The target is a Mor transcription activator domain-containing protein from Gammaproteobacteria.

Target sequence: MNIQTPAARSTDPIGSHLAADEINEDGSRHVQQALVAGYLEDAYKRGVIKRHRGVTSRELAAMYGEDRYMIARRLPELVTAKRAVQGPKEETRKCDISGRQCREWWPSERVMDLIDKGEA

Starting minibinder sequence: MKEEVLKKILKQARQMGFVIKYLAEEYPSAEKIIRKARRLYRRKVRKLRRAIRKGMSLEELEKILSEFRQLKRSFVKSFEEFIEEEEKNQ

Co-folded model of the target and the binder:
Amino acid sequence: MNIQTPAARSTDPIGSHLAADEINEDGSRHVQQALVAGYLEDAYKRGVIKRHRGVTSRELAAMYGEDRYMIARRLPELVTAKRAVQGPKEETRKCDISGRQCREWWPSERVMDLIDKGEA
Amino acid sequence: MKEEVLKKILKQARQMGFVIKYLAEEYPSAEKIIRKARRLYRRKVRKLRRAIRKGMSLEELEKILSEFRQLKRSFVKSFEEFIEEEEKNQ
């Protein structure tokens, strides 16, 4: 007997519990912090972030195809953890994505120093 | 399309690389979990490199993508359980 199941859209599935897992699909808060820290470091390695020009949260999200709200939420946490630096609130820059004046972000000074020393 | 699937695989691989590096630095107590994840990750990266060289089918690339996603999910679960247990013991 060959039964083809119709393409049933599961609107409220196992996914209620997997929605917690899907909220964590990019990882827990710790994993998301690791991702964002990695993005900042990679952006500095690629020259997108320079010591005199950071990135906005929207620019970073667009560059790596991430949820902008996740990026924006994790960046201050990285600053608290001393893994990122936020520019002064009076020194904003026009964001390439939103067109609005936004604060800029960098990886930590330590990370930038290490990258500068390690680049051949 | 193969190119779109490959882009998704490369994104997953890059993300895992960032995660492994950061968590190894921030959580030395999770060394066993991270070492296992790094070993599995390197194995998947080698499989990916071979797939690219041989021009594997779309179906094979989609299997590789699924495996990277599963690795990420499994690692995240293991890491979170470890952190929760560590926090209970403090």

Every structure and outcome here is computed, and none comes from a laboratory measurement.

The first step puts alanine in place of Lys8 and valine in place of Ile9, in the binder's first helix. The change seems to hurt predicted binding badly. Neither original residue holds a steady target contact. Ala8 now meets target Leu18, but the pose shifts, pulling binder Tyr22 off target Leu78 and Arg83 and breaking binder Glu25's salt bridge to Arg83. Either edit could be responsible, and both are dropped.

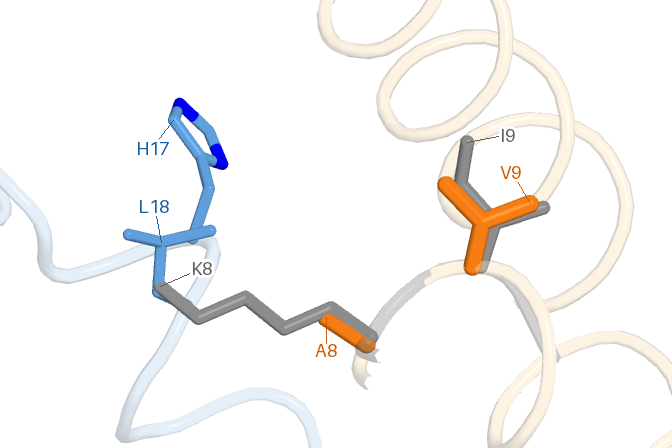
Alanine in place of Lys8 and valine in place of Ile9 near target His17 and Leu18, with old side chains gray, new ones orange and target residues blue. Each close-up shows one of several predicted models, with close polar atoms joined by dashes; the text goes by what most predictions agree on, which may be fewer bonds.

Next comes glutamate in place of Leu58, in the binder's third helix: probably a worse binder, by prediction. Neither side chain steadily touches the target, yet the pose moves. A charge replacing a hydrophobic residue may unsettle the binder's own packing. Leu58 stays.

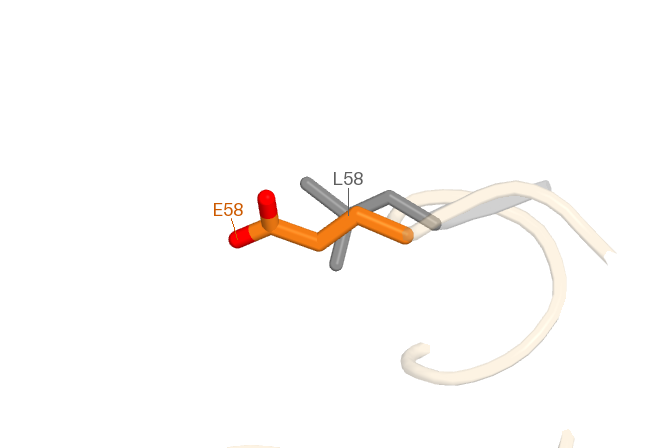
Glutamate in place of Leu58, with no target residue close enough to draw.

Glutamate in place of Leu58 returns, joined by phenylalanine in place of Arg69. The pair is predicted to be strongly affinity-reducing. Both third-helix positions lack steady target contacts before and after, so the cost looks indirect: the pose shifts and binder Glu25 loses target Arg83. Neither edit is kept.

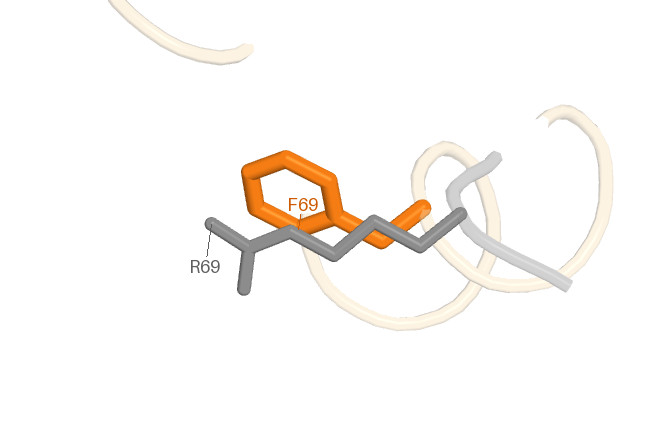
Phenylalanine in place of Arg69, with no target residue close enough to draw.

With isoleucine in place of Val19 and aspartate in place of Tyr27, the model predicts a large decrease in binding. In the first helix, position 19 trades target Ala34 for Val31 while keeping Leu35. In the following loop, Asp27 loses the tyrosine's hydrogen bond to target His30. The pose also shifts. This step cannot separate the edits, and both are set aside.

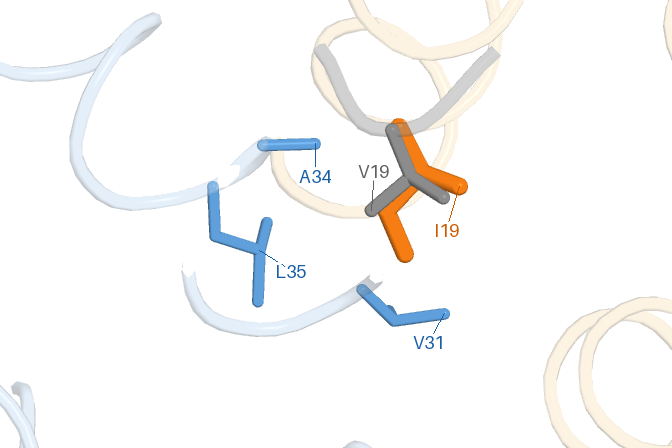
Isoleucine in place of Val19 beside target Val31, Ala34 and Leu35.

Relative to the best design so far, still the starting one, methionine in place of Arg14 with lysine in place of Glu62 seems to favor complex formation in the model. Arg14, in the first helix, sits near target Arg46, a like charge. Methionine removes that repulsion and lays a flexible, nonpolar chain against target Tyr64. Position 62, in the third helix, has no steady contact either way. Met14 is the likelier contributor, though it is not tested alone. Both edits carry forward.

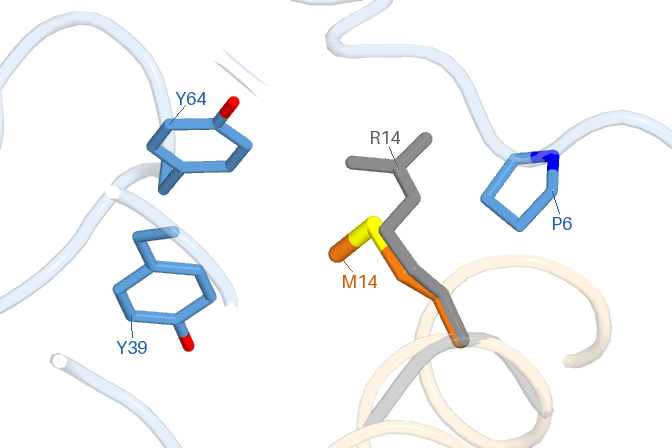
Methionine in place of Arg14 among target Pro6, Tyr39 and Tyr64.

Threonine in place of Val76, in the third helix, seems to help predicted binding. Valine rests against target Asp26 and Val31. Threonine keeps only Val31, which binder Val19 now reaches too. A similarly shaped side chain with a hydroxyl may better suit this partly polar spot, although no new hydrogen bond appears. Thr76 joins the best design so far.

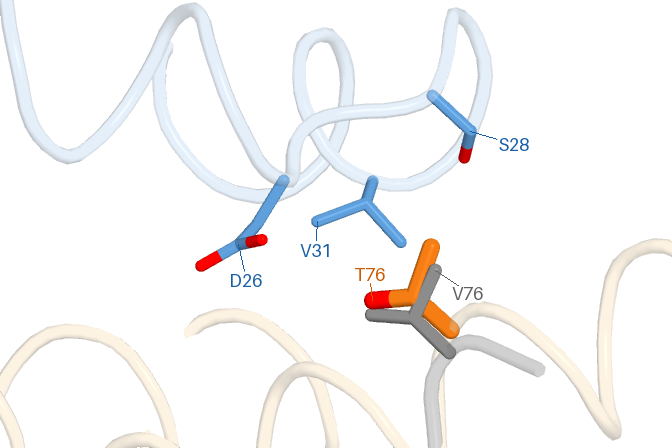
Threonine in place of Val76 near target Asp26, Ser28 and Val31.

The next step pairs leucine in place of Phe18 with methionine in place of Lys72: probably a much worse binder, as modelled. The first-helix phenyl ring covers target Gly38, Tyr39 and Asp42, and leucine no longer reaches Asp42. Position 72 only grazes the target in either form. The pose shifts and binder Tyr22 loses target Gln33 and Leu78. A broad ring plausibly fits better over the small glycine, but the edits are not separated. Both are dropped.

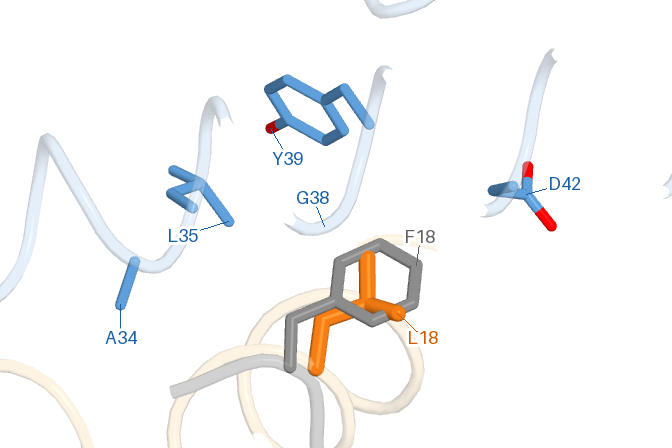
Leucine in place of Phe18 against target Ala34, Leu35, Gly38, Tyr39 and Asp42.

Tyrosine in place of Glu80 is predicted to be sharply affinity-reducing. From the third helix, glutamate lies against Ser28 in a target loop and hydrogen-bonds to it. Tyrosine finds no steady contact, which suggests that the bulky ring cannot stand in for the carboxylate. Glu80 stays.

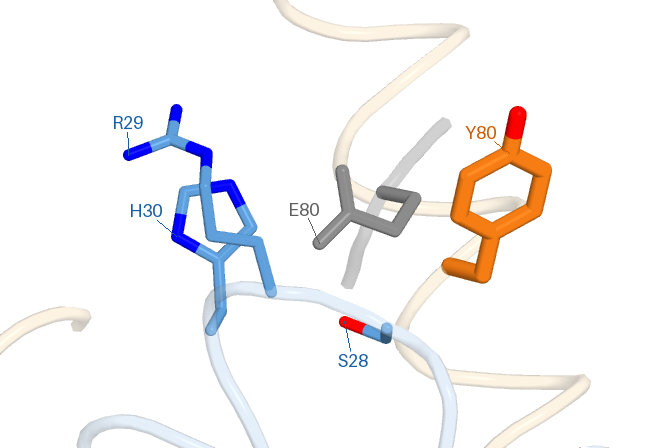
Tyrosine in place of Glu80 near target Ser28, Arg29 and His30.

Aspartate in place of Tyr27, now alone, greatly decreases binding according to the model. Tyrosine both leans on target His30 and hydrogen-bonds to it, while aspartate does neither, probably because it is too short. This edit could account for the earlier result with Ile19. Tyr27 is retained.

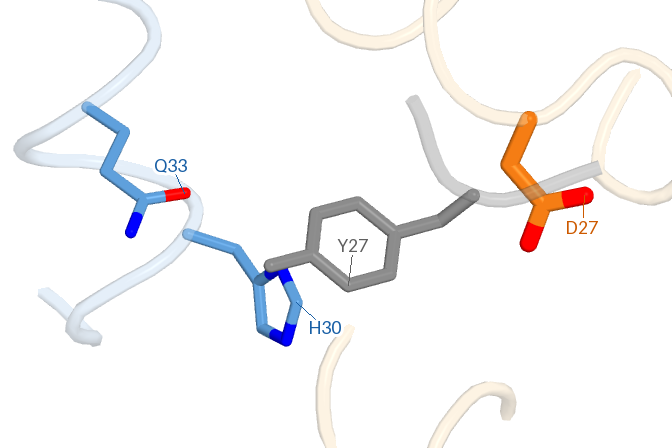
Aspartate in place of Tyr27 near target His30 and Gln33.

Asparagine in place of Gln15 with aspartate in place of Glu26 seems, in the prediction, to strongly disfavor complex formation. Both first-helix side chains shorten but keep their partners: Asn15 still touches target Leu35 and hydrogen-bonds to Tyr39, and binder Asp26 still pairs with target Arg83. However, the pose shifts, binder Phe18 loses target Tyr39, and binder Val19 loses target Ala34. Holding the same partners with less reach may drag the helix out of position. Neither edit is kept.

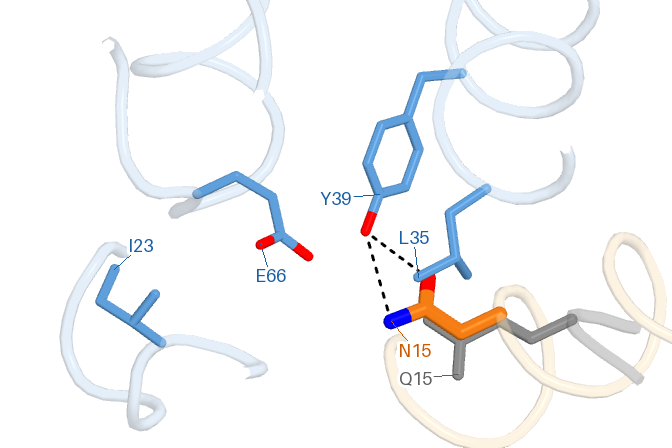
Asparagine in place of Gln15 among target Ile23, Leu35, Tyr39 and Glu66.

Alanine in place of Lys8, by itself, seems to do little to predicted binding. The lysine only brushes target Glu22, and alanine has no steady contact, so little is lost. This points toward Val9, or the combination, as the trouble in the first step, although the surrounding design has since changed. Lys8 stays.

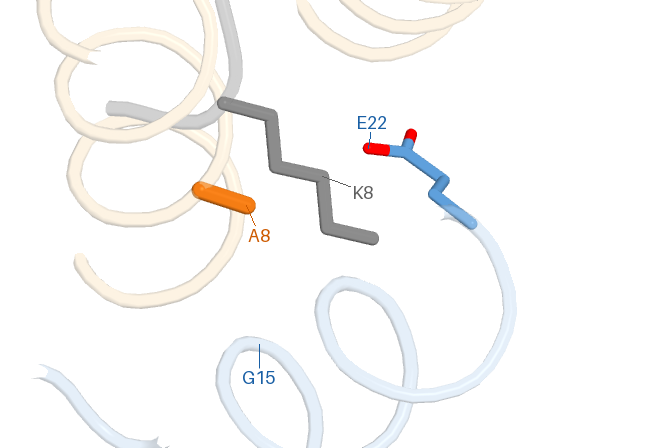
Alanine in place of Lys8 near target Gly15 and Glu22.

Next is glutamate in place of Gln15: probably a neutral change, as computed. Glutamate has the same length and preserves both the contact with target Leu35 and the hydrogen bond to Tyr39. Its charge lands near target Glu66 without an evident penalty, so reach may matter more than charge here. Gln15 is retained.

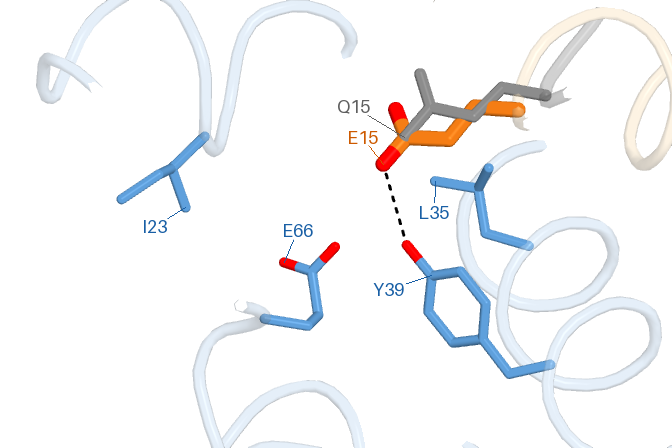
Glutamate in place of Gln15 among target Ile23, Leu35, Tyr39 and Glu66.

Glutamine in place of Glu26 is predicted to be roughly affinity-neutral. The salt bridge to target Arg83 becomes a hydrogen bond, and the pose shifts. A polar partner of the same length appears sufficient, perhaps because binder Glu25 also pairs with that arginine. The edit is not carried forward.

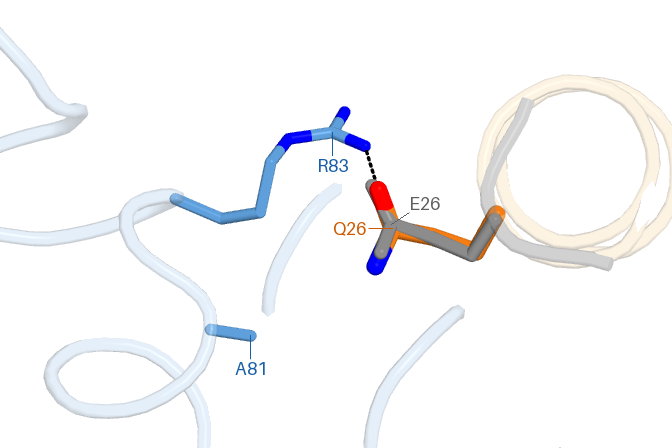
Glutamine in place of Glu26 beside target Ala81 and Arg83.

According to the model, asparagine in place of Arg73 leaves binding about the same. The third-helix arginine lies against target Asp26 and forms a salt bridge, and asparagine gives up both interactions. That charge pair evidently adds little, possibly because water competes for it. Arg73 stays.

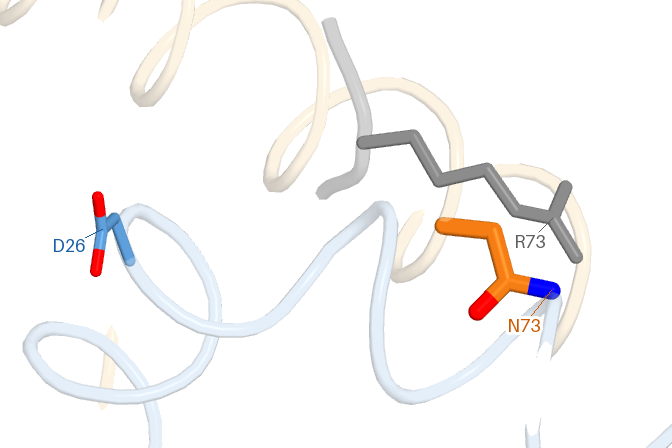
Asparagine in place of Arg73 near target Asp26.

Isoleucine in place of Val19 and aspartate in place of Tyr27 now meet the design carrying Met14, Lys62 and Thr76. The pair again seems to strongly disfavor the modelled complex. Ile19 holds target Val31 and Leu35 but not Ala34, and Asp27 lets go of His30. The result resembles that of Asp27 alone, and the pair is dropped.

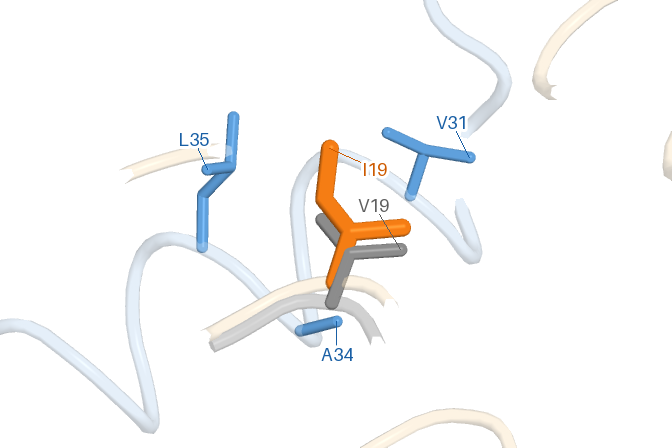
Isoleucine in place of Val19 beside target Val31, Ala34 and Leu35.

Isoleucine in place of Val19, on its own, seems to help predicted binding. Valine touches target Val31, Ala34 and Leu35, whereas isoleucine touches only Val31 and Leu35. Its extra carbon may fill that hydrophobic patch more snugly despite the lost contact. Asp27 apparently masked this benefit in the previous step. Ile19 enters the best design so far.

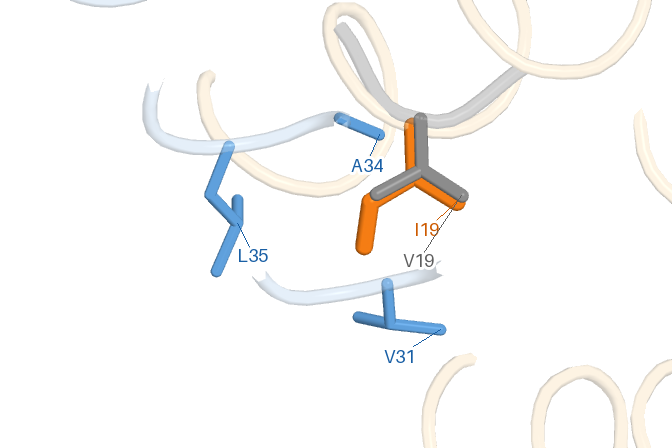
Isoleucine in place of Val19 beside target Val31, Ala34 and Leu35.

Then comes alanine in place of Leu23, in the first helix: probably a neutral change in predicted binding. The leucine's contacts with target His30 and Ala34 disappear, and binder Tyr27 also loses His30. Binder Glu80, however, now rests on that histidine and hydrogen-bonds to its side chain and backbone, which may compensate. Leu23 is retained.

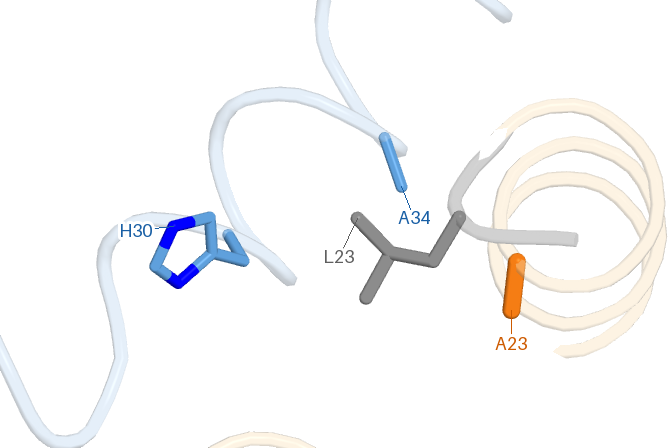
Alanine in place of Leu23 near target His30 and Ala34.

Proline in place of Lys77 is predicted to be strongly affinity-reducing. Neither residue steadily contacts the target, but proline lacks the backbone hydrogen that a helix needs and may distort the third helix. Consistent with an indirect effect, binder Tyr22 loses target Leu78, and binder Leu23 loses target His30 and Ala34. Lys77 stays.

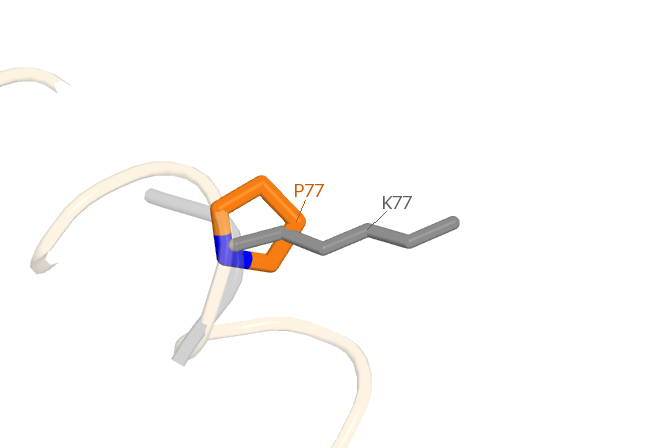
Proline in place of Lys77, with no target residue close enough to draw.

With asparagine in place of Tyr22, the model predicts decreased binding. This first-helix ring spans target Gln33, Ala34, Ala37, Leu78 and Arg83, while asparagine reaches only Ala34. The pose shifts and binder Glu25 loses its salt bridge to target Arg83. A small polar side chain seems unable to cover so broad a surface, and the edit is dropped.

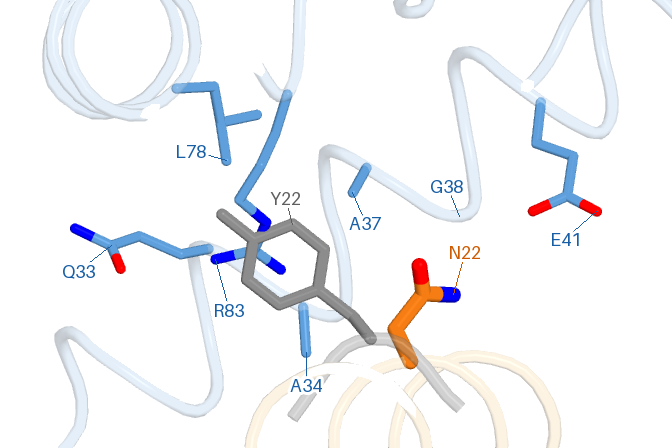
Asparagine in place of Tyr22 among target Gln33, Ala34, Ala37, Gly38, Glu41, Leu78 and Arg83.

The best design overall carries Met14, Ile19, Lys62 and Thr76. It is predicted to bind far better than the starting design, with a confidently modelled interface.

Final sequence: MKEEVLKKILKQAMQMGFIIKYLAEEYPSAEKIIRKARRLYRRKVRKLRRAIRKGMSLEELKKILSEFRQLKRSFTKSFEEFIEEEEKNQ

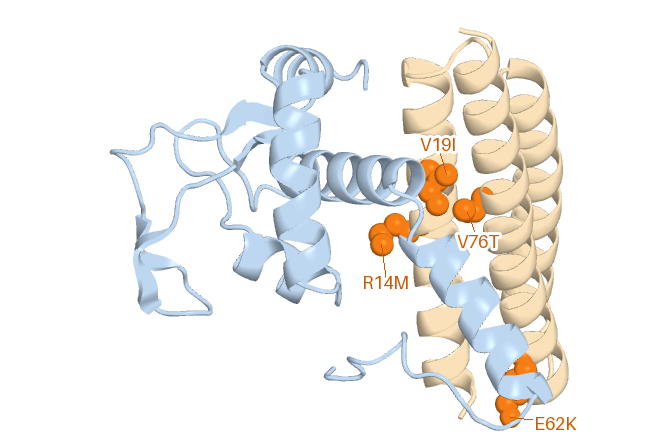
The whole final complex, with the target pale blue, the binder pale orange and side chains that differ from the start as orange spheres.

For this target, the predictions favor a binder helix laid along the target helix running from His30 to Asp42. They favor isoleucine at binder position 19 against target Val31 and Leu35, and a large aromatic residue at 22 reaching toward target Leu78 and Arg83. With less certainty, since the edits came in pairs, they favor phenylalanine at 18 over target Gly38 and a nonpolar residue at 14 against target Tyr64.

Around that core, the preferred binder residues are Tyr27 at target His30, Thr76 at target Val31 and Glu80 at target Ser28. Binder positions 15 and 26 accept glutamine or glutamate for their polar contacts with target Tyr39 and Arg83, respectively, and positions 8, 23 and 73 each tolerate a smaller residue. The predictions argue against aspartate at 27, asparagine at 22, tyrosine at 80 and shortening 15 and 26 together. They also disfavor glutamate at 58 and proline at 77, which probably disturb the helices that hold the contacting residues in place.